Mutations in a minibinder against a DUF2750 domain-containing protein

The target was a DUF2750 domain-containing protein from Bacillota.

Target sequence: MSETKAAELRTYTYEELAGHDVYELAHSGWTGEVYWSEDSLYLTDDDDGLPMLLPLFYEGPIPDFRWDAPNCISLYDWAEIRQEALDKDAACFERLFREIDAWLTEEDRQAGCFWILGI

Starting binder sequence: SRFLRDLREIYKEVGEVLESGELPPEDLYRIIREMREAFKGRSESARRVIDKLERAVDEGNLRIAEGWAKVLFYILKSYIEEYEELERLQ

The predicted pose of the binder on its target:
Amino acid sequence: MSETKAAELRTYTYEELAGHDVYELAHSGWTGEVYWSEDSLYLTDDDDGLPMLLPLFYEGPIPDFRWDAPNCISLYDWAEIRQEALDKDAACFERLFREIDAWLTEEDRQAGCFWILGI
Amino acid sequence: SRFLRDLREIYKEVGEVLESGELPPEDLYRIIREMREAFKGRSESARRVIDKLERAVDEGNLRIAEGWAKVLFYILKSYIEEYEELERLQ
Repeated sequence: MSETKAAELRTYTYEELAGHDVYELAHSGWTGEVYWSEDSLYLTDDDDGLPMLLPLFYEGPIPDFRWDAPNCISLYDWAEIRQEALDKDAACFERLFREIDAWLTEEDRQAGCFWILGI
Repeated sequence: SRFLRDLREIYKEVGEVLESGELPPEDLYRIIREMREAFKGRSESARRVIDKLERAVDEGNLRIAEGWAKVLFYILKSYIEEYEELERLQ
């Protein structure tokens, strides 16, 4: 019996990457120079994650989101994006947001942000 | 500039396709061709989005094609705004 949830989005760890185009999610302490950190989380464009998620940024609280440059994502904006995503399609998004929220550190929560580093 | 004019035309076309809600493949393929010509020798990351849109259209996956078309729409908006500012500063 196989899993047929191709529409269920997920994140990837550094070790899980397989040569895909990816967006790196970096913790709040990101200094502007280091990419491909082992403690970052990753989204790929080979499954449905990016095309389903990115429009929520543009249509919501981050109309200036840069797909090709680093973005500081406030946790306040992130909560709004999460709510909109879950309202639209909880089965698609629940895992993705749970994994990202679990990945956030106490330092991230204190800083109130994390980074999406663009392609 | 010709680039900015081309982007504005494509932006309008993508917006109309998205607003219609039907995503006709022939319109999407035309947009893909126009985008490739406009971005020839430019942004590899934008061209990757164009490739992903084409794959979705080829596979008949309208949900994914709509997602990538929306991403493309907002990429075009970003480029248009950036180039309008650059022209204003010149």

All structures and effects on binding were computed, and none was measured by experiment.

1. The V49Y/V71K variant was predicted to bind far worse than the starting binder, which remained the working design. No reliable binding pose emerged. Binder Val71, in helix 4, had packed against target Leu54 and Pro55, whereas Val49, in helix 3, had made no steady contact. A charge on that nonpolar patch was a plausible cause, although the bulky tyrosine may have contributed.

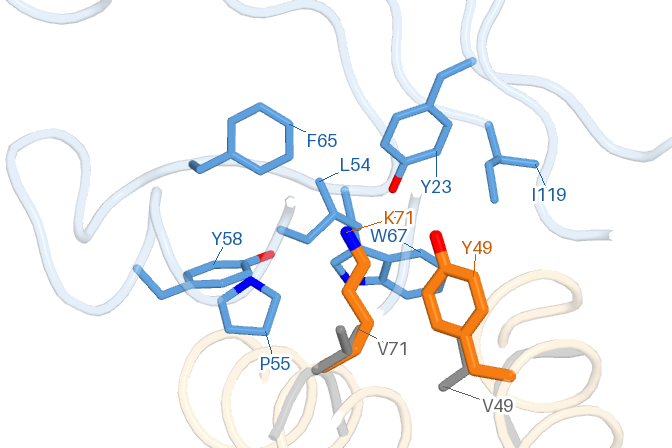
V71K and V49Y overlaid on the earlier pose near target Leu54, Pro55 and Trp67, with old side chains gray, new ones orange and target residues blue. Here and below, any dashes link polar atoms that lie close in one sampled model; the discussion ignores those that don't recur across predictions.

2. When R48L, Y74R, S78F and Y79I were introduced, predicted binding weakened sharply and the pose became uncertain. Binder Arg48 had formed a salt bridge with target Asp21, which leucine cannot make. The replaced tyrosines had packed against target Tyr58, Glu59 and Trp67, while the serine had only grazed Phe65 and Arg66.

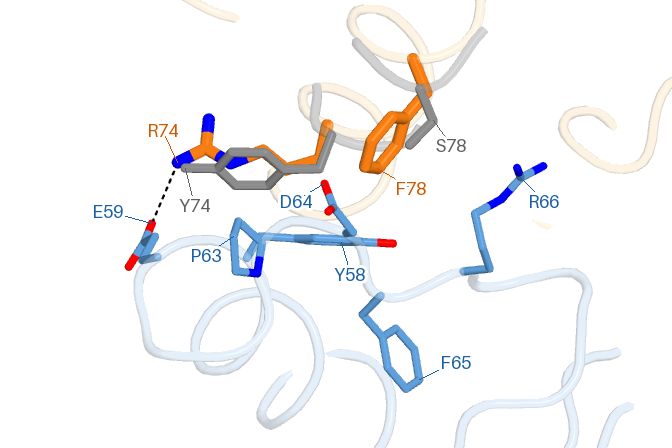
S78F and Y74R beside target Tyr58, Glu59, Phe65 and Arg66.

3. K52R with Y74F lowered predicted affinity. In binder helix 3, Lys52 had paired with both Asp45 and Asp46 of the target, but arginine reached only Asp45. In helix 4, Phe74 stayed on target Tyr58 and traded Glu59 for Phe65 and Trp67. Either lost contact with an acidic residue could have mattered.

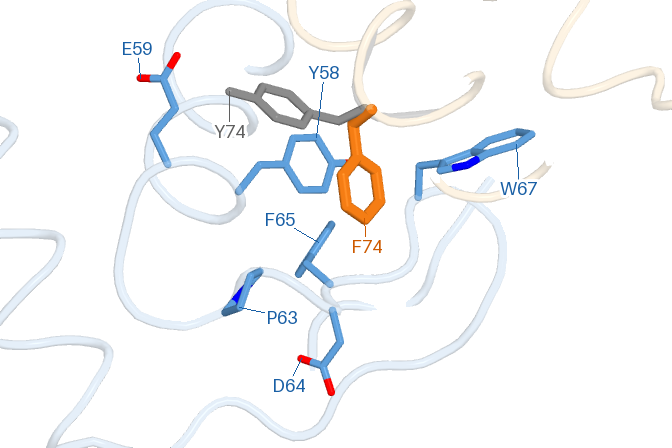
Y74F among target Tyr58, Glu59, Phe65 and Trp67.

4. The S43E/I64L variant was predicted to bind about as well as the working design and was not kept. Binder Leu64, in helix 4, packed against target Asp48 and Pro51 just as isoleucine had. The loop serine gave up only a marginal contact with target Trp67.

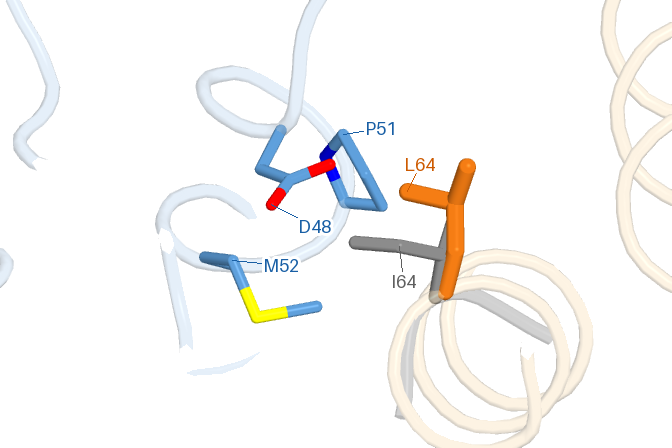
I64L beside target Asp48, Pro51 and Met52.

5. With S45L, A46F, W68D and V71L, predicted binding weakened greatly, and the binder could not be placed reliably. Its Trp68, in helix 4, had covered target Asp45, Leu50 and Pro51, so aspartate probably removed packing and added repulsion. The other mutations enlarged side chains facing target Ile119, Trp67 and the Leu54/Pro55 patch, and may have caused crowding.

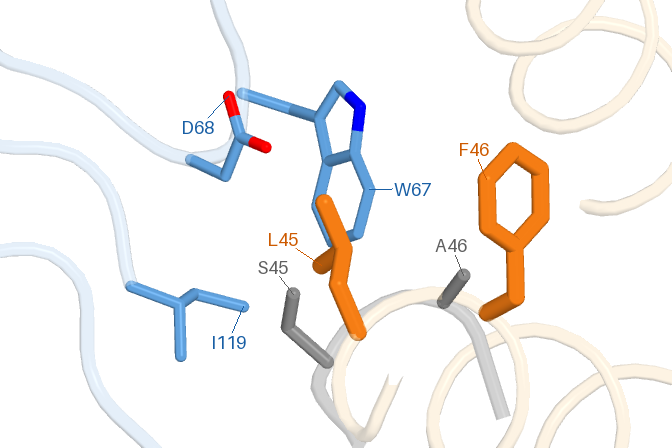
S45L and A46F overlaid on the earlier pose near target Trp67, Asp68 and Ile119.

6. S45A with W68Y cut predicted affinity steeply, again leaving no dependable pose. Tyrosine may have been too small to replace binder Trp68 over target Leu50 and Pro51. However, binder Ser45, which had rested against target Ile119, lost its hydroxyl in the same variant.

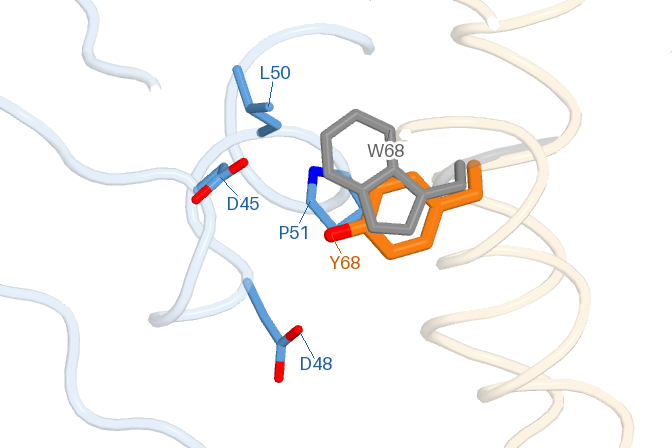
W68Y beside target Asp45, Leu50 and Pro51.

7. The R63S/Y74F variant was predicted to bind worse. Binder Arg63, in helix 4, had packed against target Met52 and formed a salt bridge with Asp89, whereas the short, neutral serine only brushed Met52. Binder Phe74 again held target Tyr58 but lost Glu59, suggesting a role for the tyrosine hydroxyl.

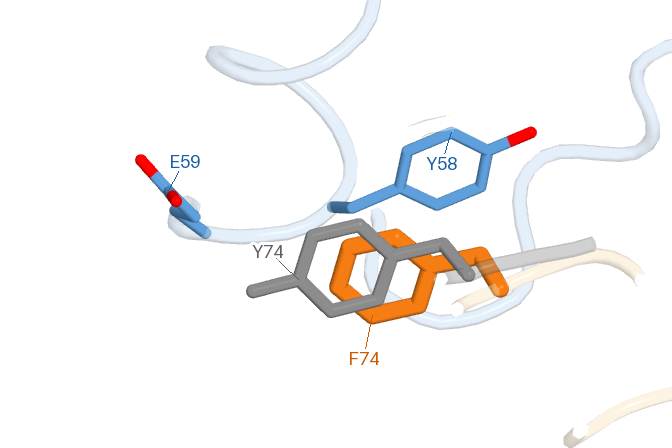
Y74F beside target Tyr58 and Glu59.

8. When V49L and I64F were introduced, predicted binding stayed about the same, and the working design was retained. The longer binder Leu49 reached target Trp67, while Phe64 kept target Pro51 and exchanged Asp48 for Met52. The effects may have been small or may have cancelled.

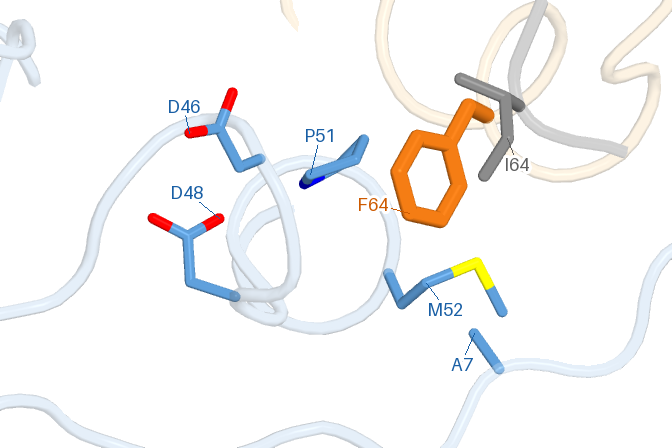
I64F beside target Asp48, Pro51 and Met52.

9. S45I, I64R, G67Y and K70N together caused a large drop in predicted affinity, with no trustworthy pose. Binder Gly67, in helix 4, had lain just against target Pro51 and Pro55, probably leaving little room for a ring. Binder Lys70 had packed on target Pro55 and paired with Glu59, a salt bridge unavailable to asparagine. The other two mutations could also have contributed.

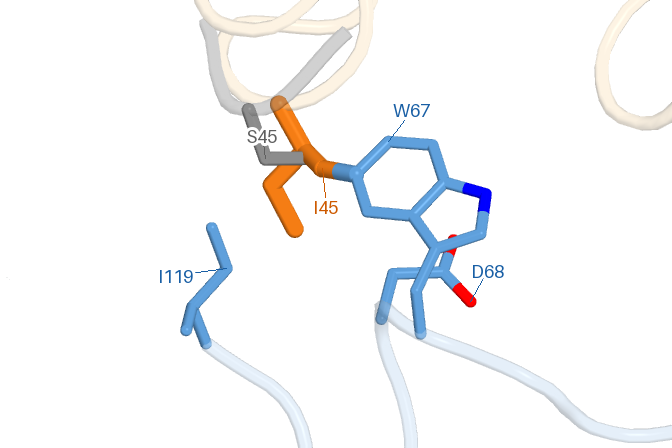
S45I near target Trp67, Asp68 and Ile119.

10. The K52H/I64H variant was predicted to bind more weakly. Binder His52 hydrogen-bonded to target Asp45 but lost both of lysine's salt bridges. Binder His64 preserved the packing and added a hydrogen bond to the backbone of target Asp48. These bonds apparently did not compensate for a full positive charge beside the acidic loop.

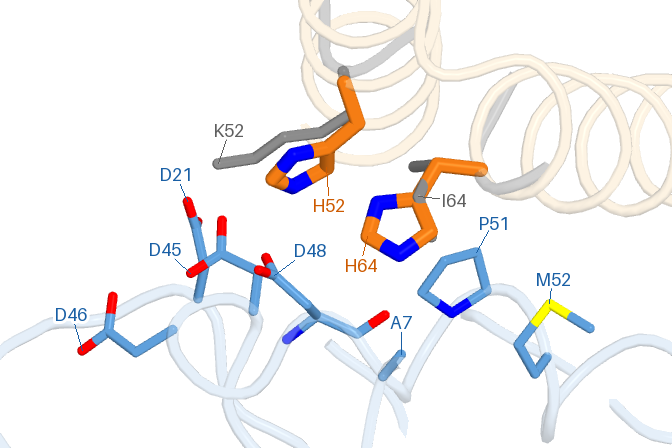
I64H and K52H near target Asp45, Asp46, Asp48 and Pro51.

11. With R55V and V71R, predicted binding fell markedly and no pose was convincing. Binder Arg55, in helix 3, had made only glancing contact with target Asp46. The likelier cause was the long, charged side chain replacing binder Val71 against target Leu54 and Pro55.

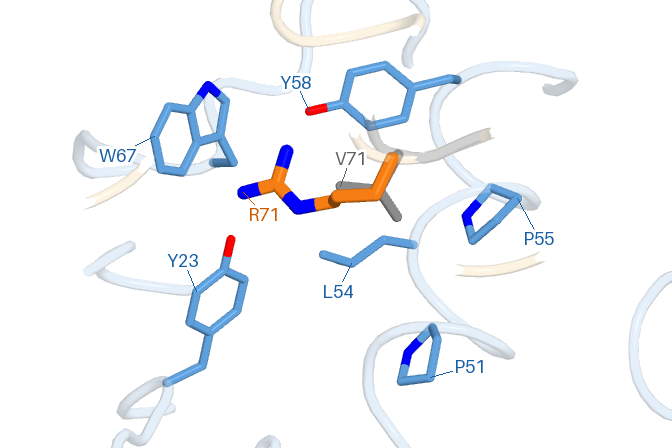
V71R overlaid on the earlier pose near target Leu54, Pro55 and Tyr58.

12. K70R, Y74F, I75Y and Y79H together greatly lowered predicted affinity and left the pose unresolved. The first two altered the binder residues contacting target Glu59, and the others altered two that packed on target Trp67. Although each substitution preserved some chemical character, their combined shapes may have fitted poorly.

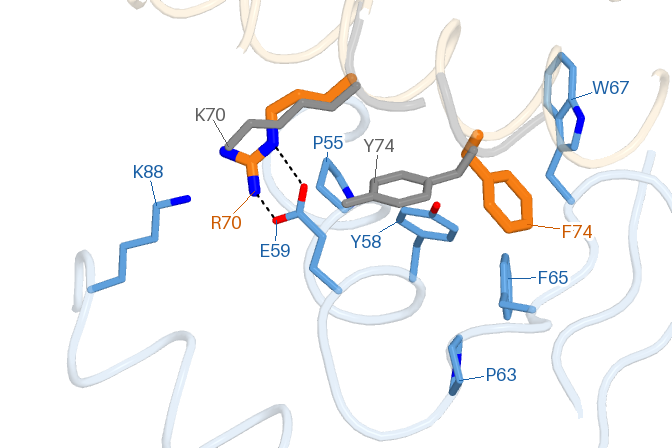
Y74F and K70R near target Pro55, Tyr58 and Glu59.

13. The G67E/V71K variant was predicted to bind far worse and had no reliable pose. Both mutations put long, charged side chains where small binder residues had faced target Pro51, Leu54 and Pro55. Crowding and the cost of burying charge were both plausible explanations.

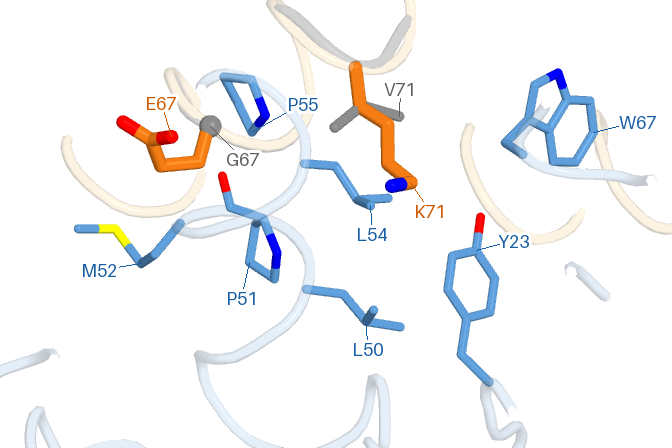
V71K and G67E overlaid on the earlier pose near target Pro51, Leu54 and Pro55.

14. When K52N, I64R, V71T and I75T were introduced, predicted binding weakened. Binder Asn52 replaced two salt bridges with a hydrogen bond to target Asp45. The threonines packed less well, with Thr71 only skimming target Leu54 and Pro55 and Thr75 hydrogen-bonding to Trp67. These losses apparently outweighed several gains, including new salt bridges from binder Arg64 to target Asp48 and from binder Arg48 to target Asp45.

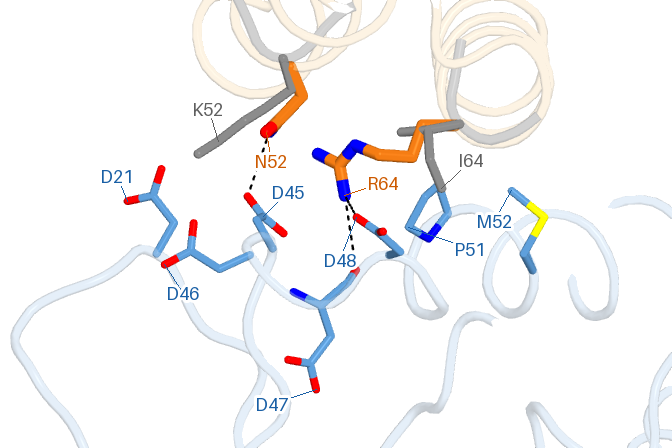
I64R and K52N near target Asp45, Asp46, Asp47 and Asp48.

15. V49L with Y79V raised predicted affinity, and this variant became the working design. Binder Leu49 packed against target Trp67 and Ile119, which valine had not steadily reached, while binder Val79 largely withdrew from Trp67. The added nonpolar contact may have helped, but V49L had given no net gain alongside I64F, so it could not be credited alone.

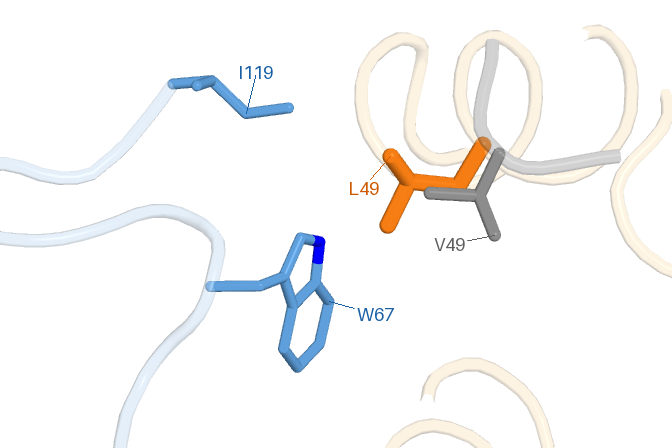
V49L beside target Trp67 and Ile119.

16. The R63I/I75N variant was predicted to bind far worse than the new working design. Binder Ile63 still packed on target Met52 but lost the salt bridge to Asp89. Binder Asn75 stayed against target Trp67, though a polar amide probably suited that ring less well than isoleucine. A hydrogen bond from binder Ser45 to the same tryptophan also disappeared.

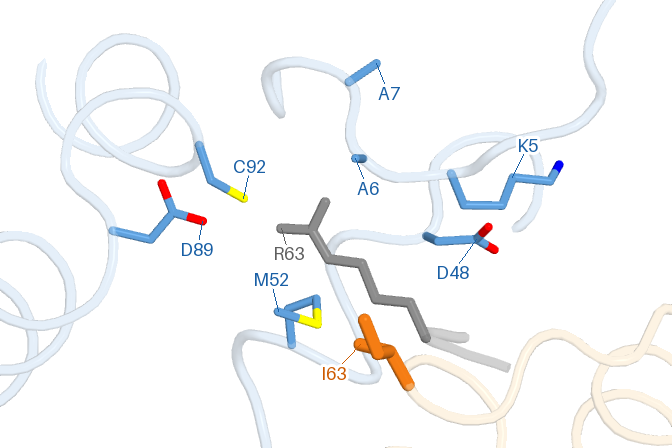
R63I near target Met52 and Asp89.

17. With R48Q, R63I, I64V and K70E, predicted binding weakened. The binder lost its salt bridges to target Asp21 and Asp89, and its Val64 kept target Asp48 but not Pro51. Binder Glu70 placed a negative charge near target Glu59. Removing three positive charges from a face that met acidic residues was the likely cause.

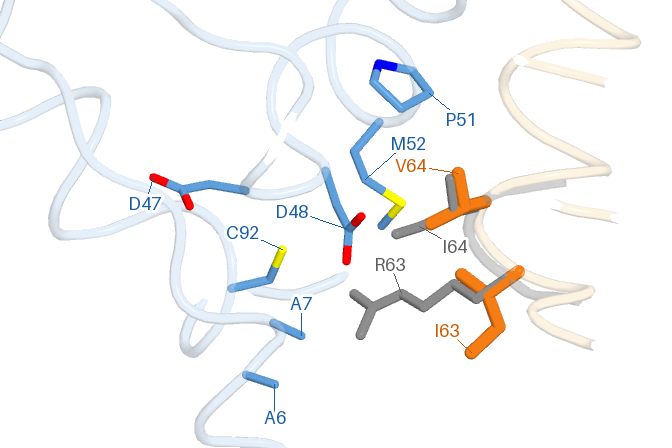
R63I and I64V near target Asp48, Pro51 and Met52.

18. E22K, S43K, S45K and I64V together raised predicted affinity, and all were carried forward. Binder Lys45 still packed on target Ile119 and now hydrogen-bonded to its backbone instead of to Trp67. Binder Val64 exchanged target Pro51 for Met52, and binder Ala46 and Arg48 gained packing on target Trp67 and Asp21, respectively. Salt bridges from binder Lys52 to target Asp21 and from binder Glu82 to target Arg66 were lost. The two loop lysines made no steady contact but may have helped attract the acidic target. No mutation's share was isolated.

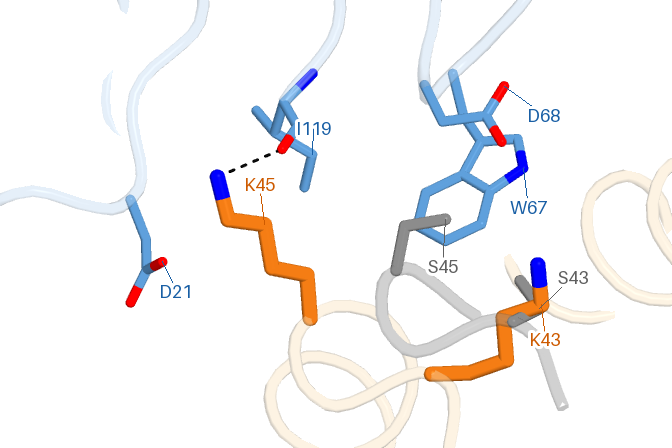
S45K and S43K near target Asp21, Trp67, Asp68 and Ile119.

19. The L49A/G67I variant was predicted to bind far worse. Binder Ile67 packed against target Pro51, Met52, Leu54 and Pro55, but the pose shifted. Binder residue 49 moved from target Asp45 to Trp67, and binder Lys45 and Ala46 lost their holds on target Ile119 and Trp67. Added bulk in place of glycine may have displaced the binder, although the shortened leucine could also have been responsible.

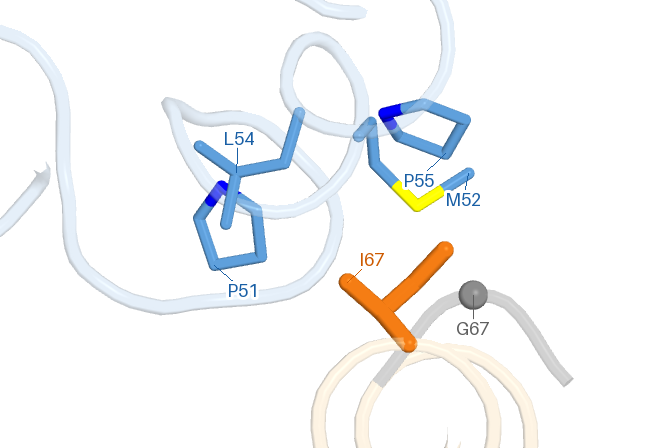
G67I beside target Pro51, Met52, Leu54 and Pro55.

The best design was variant 18, which carried E22K, S43K, S45K, V49L, I64V and Y79V. It was predicted to bind far better than the starting binder, with a confidently modelled interface.

Final binder sequence: SRFLRDLREIYKEVGEVLESGKLPPEDLYRIIREMREAFKGRKEKARRLIDKLERAVDEGNLRVAEGWAKVLFYILKSVIEEYEELERLQ

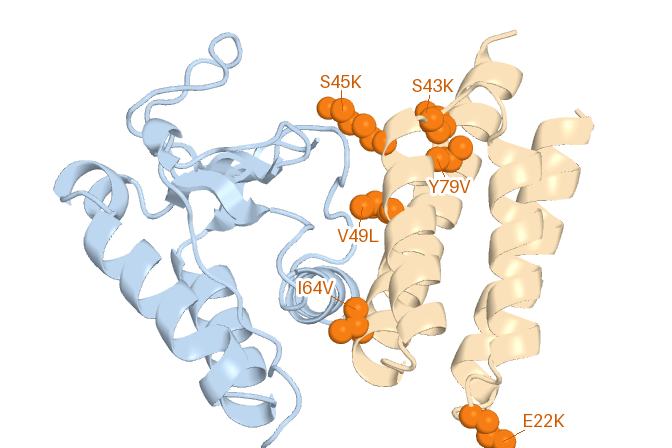
The final complex, with the target pale blue, the binder pale orange and side chains that differ from the start as orange spheres.

Overall, the predictions favored a closely fitted nonpolar center flanked by positive charges, although every variant combined mutations and single-position preferences remained inferences. In binder helix 4, they favored Trp68 over target Leu50 and Pro51, Val71 against Leu54 and Pro55, Tyr74 against Tyr58 with a hydrogen bond to Glu59, Ile75 on Trp67, and glycine at position 67. Around these, binder Arg48, Lys52, Arg63 and Lys70 paired with target Asp21, Asp45/Asp46, Asp89 and Glu59, respectively. The best design also had lysine at binder position 45, reaching target Ile119, and leucine at 49, while position 64 accepted several nonpolar side chains. The predictions disfavored bulk at binder position 67, charged or polar residues at 71 and 75, replacement of Trp68 or Tyr74, and loss of the flanking positive charges.